Side-chain swaps in an antibody Fv against an XRE family regulator

The target was an XRE family transcriptional regulator from Bacillota: MLGTRIAALRREAGLSQAELAQRLQVSPSALGMYEQERREPSMQTLVKLSRELGVTTDYLLTGTPAEKERAELEEMLLGRIRAADQRLEQRRERPFSREELAVLFAAMLMEE

The starting Fv, numbered sequentially along each chain, was: VH: EVQLVESGGGLVQPGGSLRLSCAASGYTFSNYLINWVRQAPGKGLEWMGWIFVEFAKTIYADSVKGRFTFSLDTSKSTAYLQMNSLRAEDTAVYYCARTKKFFVLGYWGQGTLVTVSS VL: DIQMTQSPSSLSASVGDRVTITCKASQNISSWLAWYQQKPGKAPKALIYSASTLLSGVPYRFSGSGSGTDFTLTISSLQPEDFATYYCQQSYDFLFTFGQGTKVEIK

This is the structural model for those sequences.
């Protein structure tokens, strides 16, 4: 469960809810709601969580014990990033930003 | 439970305009893509584009680019499809669909019929 | 744009038949392919994503295979509720294109 993983990882990092909330630029009550699964964090917040807690968004969302063995997934996603950039360039459109790509890939892994 | 409900379809004359709505519920609206897909009577599915709610980033299929616009009202968890300069070939059932894992279109509305006729 | 070409455009089959539908991409899309079933008057229903992974609740008589440019949907033993139109769709380049559809009719 996403909320329980956030709380566990936060405690493993030695951070209070207030300390993590400050790093995420959210209120401590919003973080508390995420951890209690009363509110789902935004994809941007999930990306910040993965950075601050030192895990992948895949691990946050799925809880797989193989978070350190992600080379196959990353290689597959890099191919898609290259393809997306090539298609947008061919259409003379703005390429995806790094933030947009990170959030799109997090959304791709949502089980719902 | 994830639900999508389209509305706003009807009869419109060529050259007219129409706005469709896609009301979403049961999930965090900002976290997903809303796709628009249409199907002319007796024809196959035609992908029209998507909007990624969090960034309001849009991608349009070439067939609708310039005439159709996607928009959002996040306070109502609703996506909109604005259709302008309608033509007879735009007659179709219009669906909204939300992505699931690996961007499969796992959730669909019931569709709303747009008829463009003199 | 990535073109998705299905064959056949339609077929007639009997209950119990093995049905095979193919989908060909105009370029390598790895395994970023989904299959959908649509019955008349209804919204499409997703069957398979990532070329071969069945969605929850989809009967095991449905299977998908392929990668790169050539993909196959197989119904191992056709049932009465399987008479429908089937679509493939690529999601490789974020410009999600559908195949033209394959109508499966009762013989």
């Amino acid at each position: 469960m996403l909320g329980t993983r956030i709380a566990a990882l936060r405690r493993e990092a030695g951070l209070s809810q207030a300390e993590l909330a400050q790093r995420l630029q959210v209120s401590p009550s919003a973080l508390g709601m995420y951890e209690q699964e009363r509110r789902e964090p935004s994809m941007q917040t999930l990306v910040k969580l993965s950075r601050e807690l030192g895990v992948t968004t895949d691990y946050l969302l799925t809880g797989t014990p193989a978070e350190k063995e992600r080379a196959e997934l990353e290689e597959m996603l890099l191919g898609r990033i290259r393809a997306a950039d090539q298609r947008l360039e061919q259409r003379r459109e703005r390429p995806f930003s790094r933030e947009e790509l990170a959030v799109l890939f997090a959304a791709m892994l949502m089980e719902e | 439970e994830v639900q999508l409900v389209e509305s706003g379809g009807g009869l419109v004359q060529p050259g007219g305009s129409l706005r469709l709505s896609c009301a979403a519920s049961g999930y965090t609206f900002s976290n997903y893509l809303i796709n628009w897909v249409r199907q002319a009577p007796g024809k196959g599915l035609e992908w029209m584009g998507w909007i990624f709610v969090e960034f309001a980033k849009t991608i349009y299929a070439d067939s609708v680019k310039g005439r159709f616009t996607f928009s959002l009202d996040t306070s109502k968890s609703t996506a909109y499809l604005q259709m302008n300069s309608l033509r007879a070939e735009d007659t179709a059932v219009y669906y909204c669909a939300r992505t699931k894992k690996f961007f499969v279109l796992g959730y669909w509305g019931q569709g709303t019929l747009v008829t463009v006729s003199s | 744009d990535i073109q998705m070409t299905q064959s056949p455009s339609s077929l007639s089959a009997s209950v119990g038949d093995r049905v095979t539908i193919t989908c060909k991409a105009s370029q390598n899309i790895s395994s970023w392919l989904a299959w959908y079933q649509q019955k008349p008057g209804k919204a499409p229903k997703a069957l398979i994503y990532s070329a071969s992974t069945l969605l929850s609740g989809v009967p095991y008589r449905f299977s998908g295979s392929g990668s790169g440019t050539d993909f196959t949907l197989t119904i191992s033993s056709l049932q009465p509720e399987d008479f429908a139109t089937y679509y493939c769709q690529q999601s490789y380049d974020f410009l999600f294109t559908f195949g033209q559809g394959t109508k499966v009719e009762i013989k």

All structures and effects were computed, not measured, with each effect judged by comparing predicted interfaces.

The VH T28→H mutant was predicted to keep roughly the affinity of the starting design, which had no reliable pose. The histidine, in CDR-H1, lay against target S42, but this brought no clear advantage and the swap was dropped.

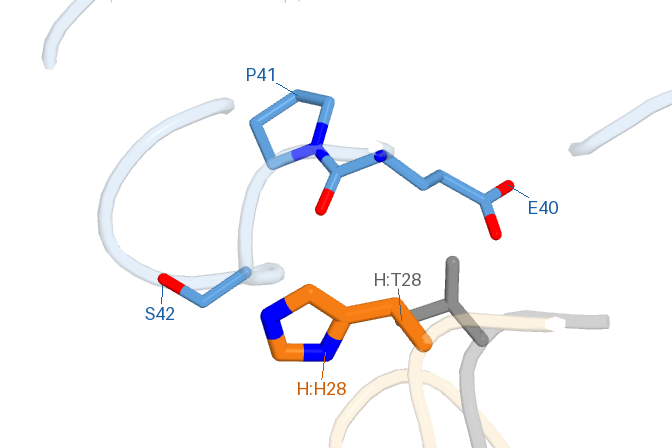
VH T28→H near target E40, P41 and S42, with the old side chain gray, the new orange and target residues blue. In every panel, a dashed line is a polar contact in that particular model; only those that persist from model to model count as bonds in the text.

VL L95→I, in CDR-L3, was assessed as probably neutral for predicted binding. The model placed the Fv confidently with neither isomer, leaving no contacts to interpret.

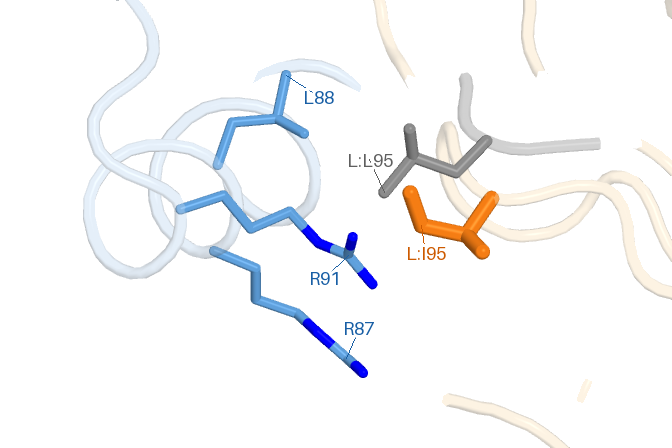
VL L95→I with target R87, L88 and R91.

The affinity computed for VH R98→S about equalled that of the starting design. The CDR-H3 serine found no consistent partner on the target, and the arginine was retained.

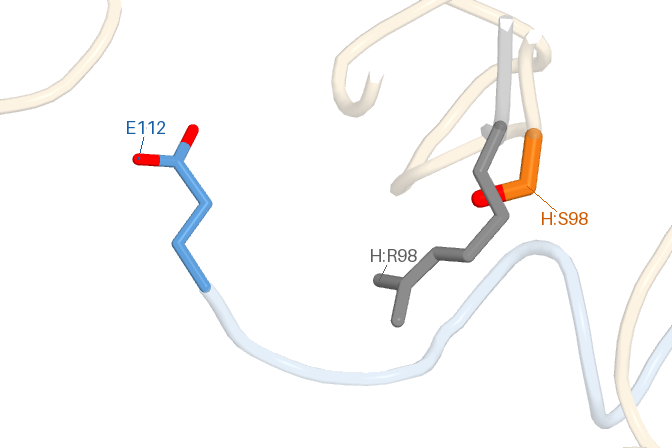
VH R98→S with target E112.

For VH E54→A + K57→R, the predicted binding outlook was positive, and the mutant became the current lead. A defined pose emerged in which VH R57, in CDR-H2, formed a salt bridge with target E100, hydrogen-bonded to the backbone of target R94, and packed against R94 and F96, despite R94's like charge. VH A54 only grazed target V103. Removing a glutamate may have helped near the target's acidic E99 and E100, but the two swaps were not tested separately.

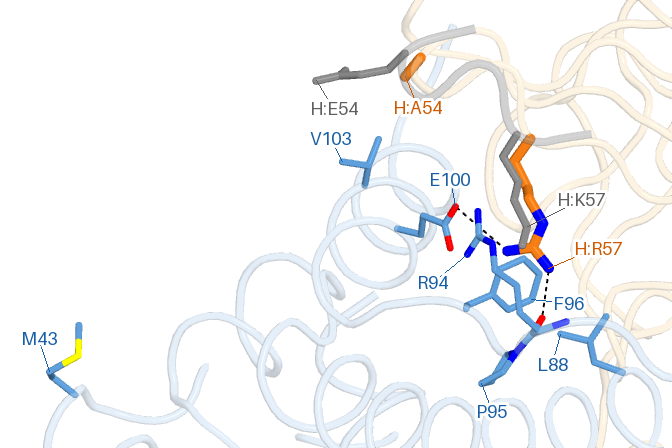
VH E54→A + K57→R with target R94, F96, E100 and V103.

With VL Y92→M, modelled binding rose sharply, making this the current lead. The CDR-L3 tyrosine had touched target R80 and A83, its backbone hydrogen-bonding to R80; methionine kept only the A83 contact. VL W32 lost target M108, but VH I59 gained target L88, and VH F102 gained packing on target L77 and a backbone hydrogen bond to R80. The slimmer, flexible side chain perhaps let the whole Fv settle better.

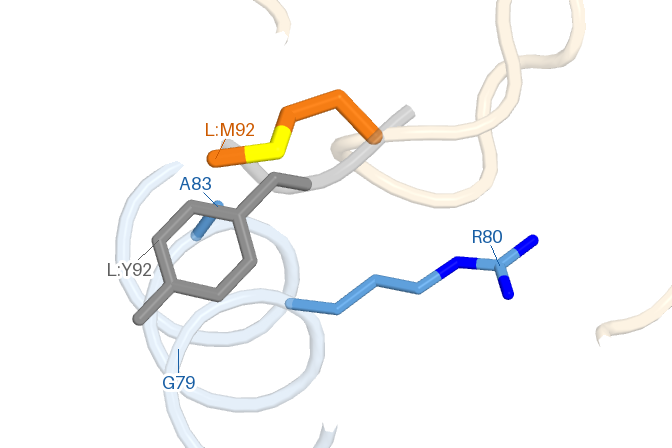
VL Y92→M with target G79, R80 and A83.

The VH R57→P mutant was predicted to lose much of the current lead's affinity. No reliable pose remained. Proline could supply neither the charge for target E100 nor the hydrogen bond to target R94, and may also have strained the loop.

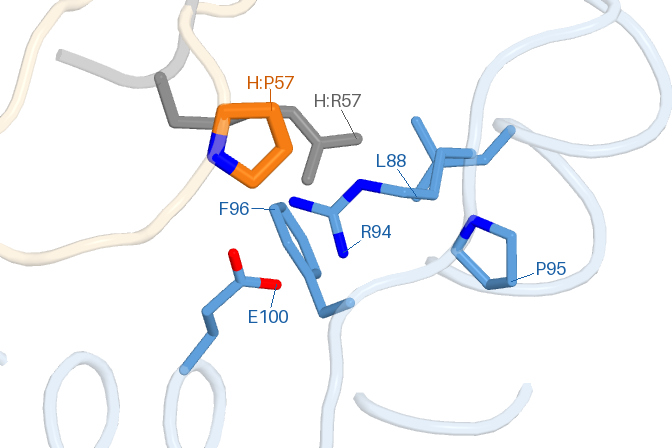
VH R57→P with target R94, F96 and E100.

VH R57→A was assessed as probably a far worse binder in the model. The pose again became uncertain. Since alanine is easy on a backbone, the missing arginine side chain was the likelier cause.

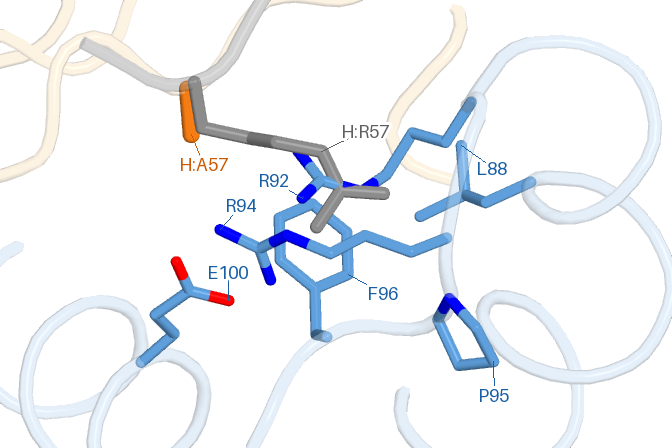
VH R57→A with target R94, F96 and E100.

The affinity computed for VH I59→G trailed far behind the current lead's. This CDR-H2 isoleucine had rested on target L88, whereas glycine made no lasting contact. VH R57 gained a hydrogen bond to the target P95 backbone, but nonpolar contacts with target A107 and M108 disappeared, as did the salt bridge from VH K100 to target E112. The isoleucine apparently helped to seat the wider interface.

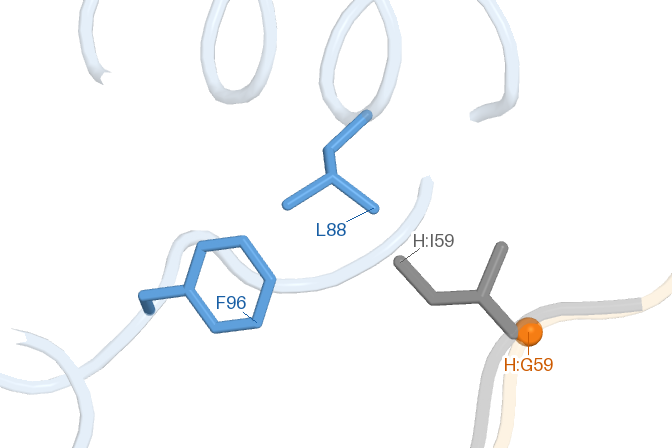
VH I59→G with target L88 and F96.

For VH R57→W, the predicted binding outlook was strongly negative. The Fv could no longer be placed with confidence, suggesting that aromatic bulk was no substitute for arginine's charge and hydrogen bonding.

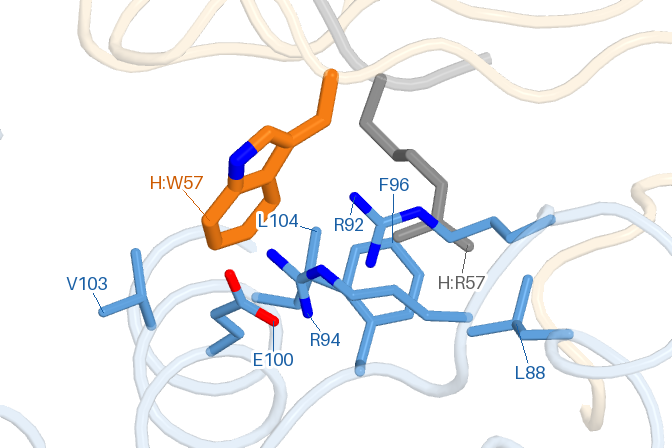
VH R57→W with target R94, F96 and E100.

With VL W32→Y, modelled binding fell steeply. The CDR-L1 tryptophan had spanned target M76, L77 and R80, and the smaller ring missed L77. Contacts from VH to target L73, L88 and E112 also vanished, so the broad indole probably steadied more than its own patch.

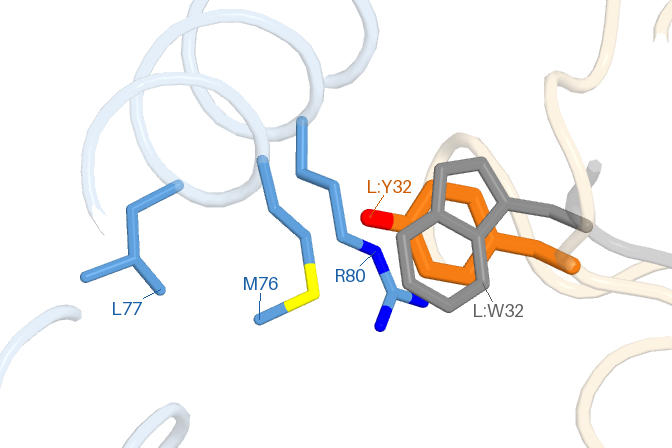
VL W32→Y with target M76, L77 and R80.

The VL L95→I mutant, now built on the current lead, was predicted to gain affinity and took over that role. Both isomers packed on target R87, while VL D1 acquired a salt bridge to target R91. Branching nearer the backbone may have adjusted the loop, though the local contacts did not explain the gain. A swap that had been neutral without a defined pose thus helped once there was one.

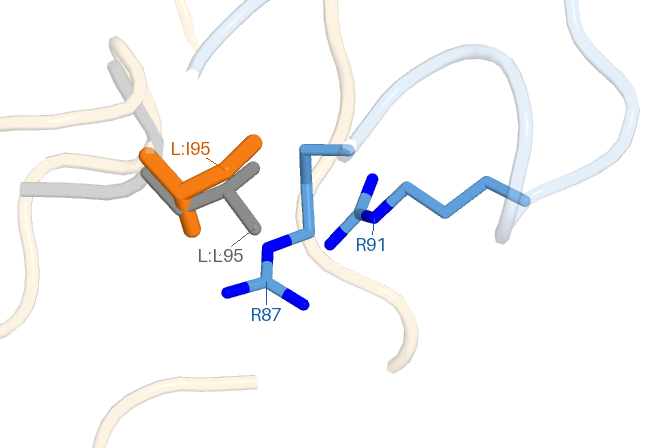
VL L95→I with target R87 and R91.

VL F94→I was assessed as probably a far weaker binder in the model. The CDR-L3 ring had touched target R80, A84, F96 and M108; isoleucine exchanged R80 and M108 for R87 and L88. Despite new contacts elsewhere, VH F102 lost target L77 and its hydrogen bond to R80. The ring's reach between two target helices seemed to matter.

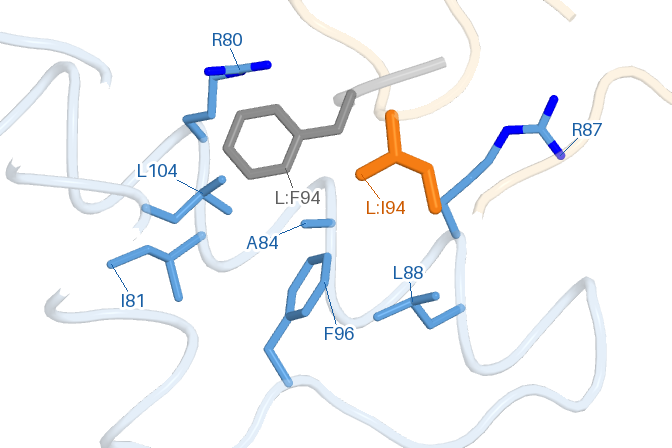
VL F94→I with target R80, A84, R87, L88 and F96.

The affinity computed for VH F103→W fell well short of the current lead's. In CDR-H3, phenylalanine had fitted against target L104, A107 and M108. Tryptophan gave up A107 and reached target R80 and I81, while VL M92 and D93 lost target A83 and VH F102 lost its bond to R80. The larger ring probably wedged its neighbours away.

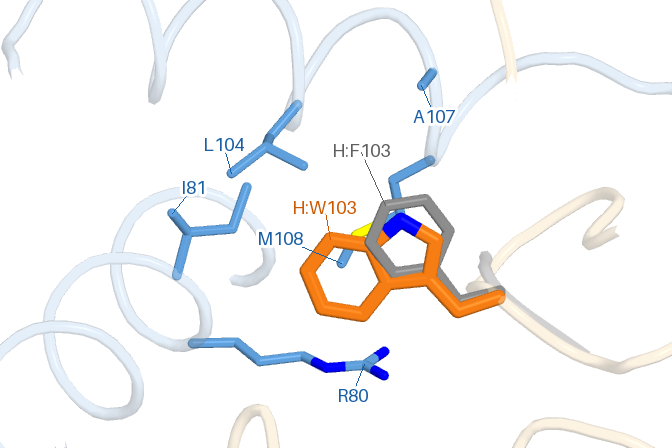
VH F103→W with target R80, I81, L104, A107 and M108.

For VL S91→W, the predicted binding outlook was decidedly negative. This CDR-L3 serine had hydrogen-bonded to target R80 through both backbone and hydroxyl. Tryptophan kept the backbone bond and packed on target R80 and M108, but VL F94 lost M108 and VH F102 lost its bond to R80, which suggested crowding.

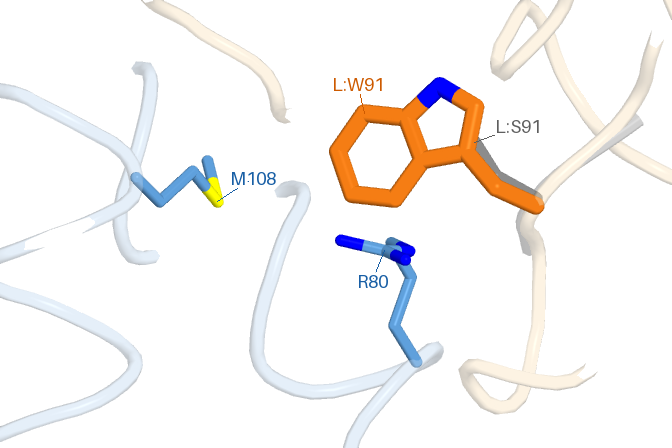
VL S91→W with target R80 and M108.

With VL S91→R, modelled binding dropped heavily. The backbone bond again survived, but a positive charge now sat beside target R80 in place of the hydroxyl, and VL D1 lost its salt bridge to target R87. Both replacements pointed to a need for a small hydrogen-bond acceptor, with repulsion a likely added cost here.

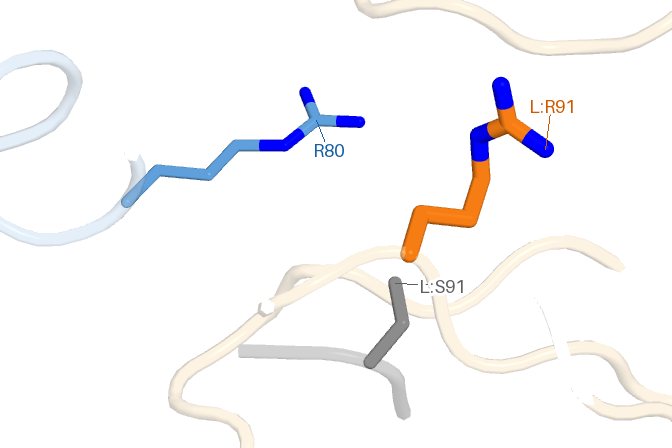
VL S91→R with target R80.

The VH W50→M + VL W32→F mutant was predicted to lose a great deal of affinity. VH W50, in CDR-H2, had lain against target F96, which methionine failed to hold. VL F32 kept target R80 but lost M76 and L77. New packing from VH L33 and F52 did not compensate. The blame could not be apportioned, although the earlier tyrosine result suggested that shrinking VL W32 contributed.

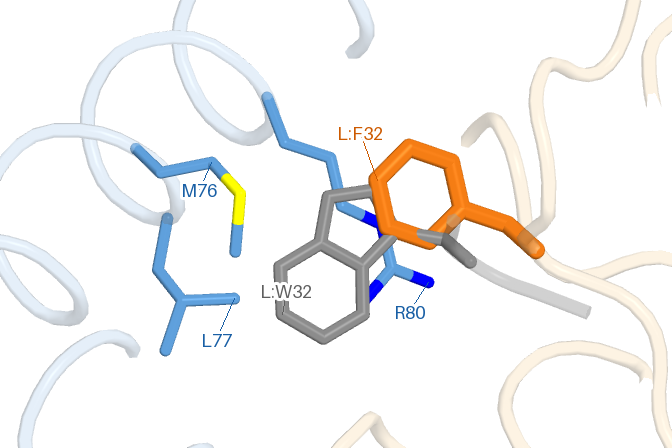
VL W32→F with target M76, L77 and R80.

VH R57→Q was assessed as probably a much poorer binder in the model. Glutamine can donate hydrogen bonds, but it is shorter and cannot form a salt bridge with target E100. No dependable pose was found.

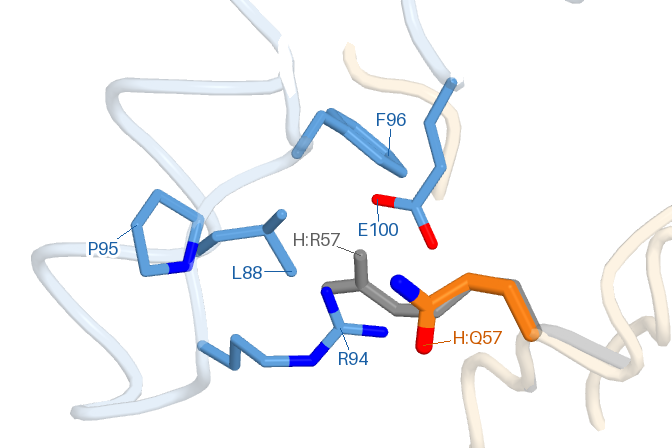
VH R57→Q laid onto the earlier design's pose, with target R94, F96 and E100.

The affinity computed for VH R57→K + VL S30→N lay far below the current lead's. Lysine preserved a pose, touching target F96 and hydrogen-bonding to the backbones of target R94 and P95, but lost the E100 salt bridge. In CDR-L1, asparagine gave up serine's faint contact with target M76. Neither swap was isolated, but the other position 57 mutants made the loss of arginine the stronger suspect.

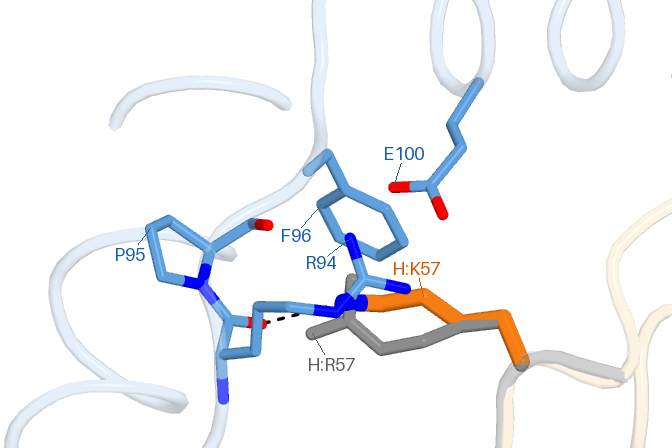
VH R57→K with target R94, P95, F96 and E100, the old binder laid onto the new pose.

The best design overall carried VH E54→A + K57→R and VL Y92→M + L95→I. It had a confident modelled interface and was predicted to bind far better than the start: VH: EVQLVESGGGLVQPGGSLRLSCAASGYTFSNYLINWVRQAPGKGLEWMGWIFVAFARTIYADSVKGRFTFSLDTSKSTAYLQMNSLRAEDTAVYYCARTKKFFVLGYWGQGTLVTVSS VL: DIQMTQSPSSLSASVGDRVTITCKASQNISSWLAWYQQKPGKAPKALIYSASTLLSGVPYRFSGSGSGTDFTLTISSLQPEDFATYYCQQSMDFIFTFGQGTKVEIK

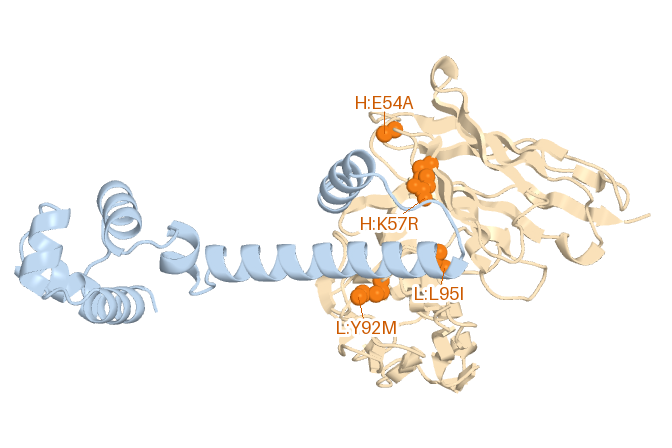
The whole final complex, with the target pale blue, the binder pale orange and side chains that differ from the start as orange spheres.

The predictions favored arginine at VH 57, bridging the target's R94 backbone and E100, and closely fitted nonpolar side chains on the target's helices: tryptophan at VL 32 over M76 and L77, phenylalanine at VL 94 and VH 103 around M108, and isoleucine at VH 59. Target R80 was best met by a small serine at VL 91 and the backbone of VH F102. Methionine at VL 92 and isoleucine at VL 95 were preferred, apparently for their effects on neighbours. At the edges, acidic VL D1, VL D93 and VH D62 faced the basic patch of target R87 and R91, and VH K101 paired with target E111, though these positions were not varied.

The predictions argued against replacing VH R57, trimming VL W32, VL F94 or VH I59, enlarging VH F103, and placing bulk or positive charge at VL 91 beside target R80.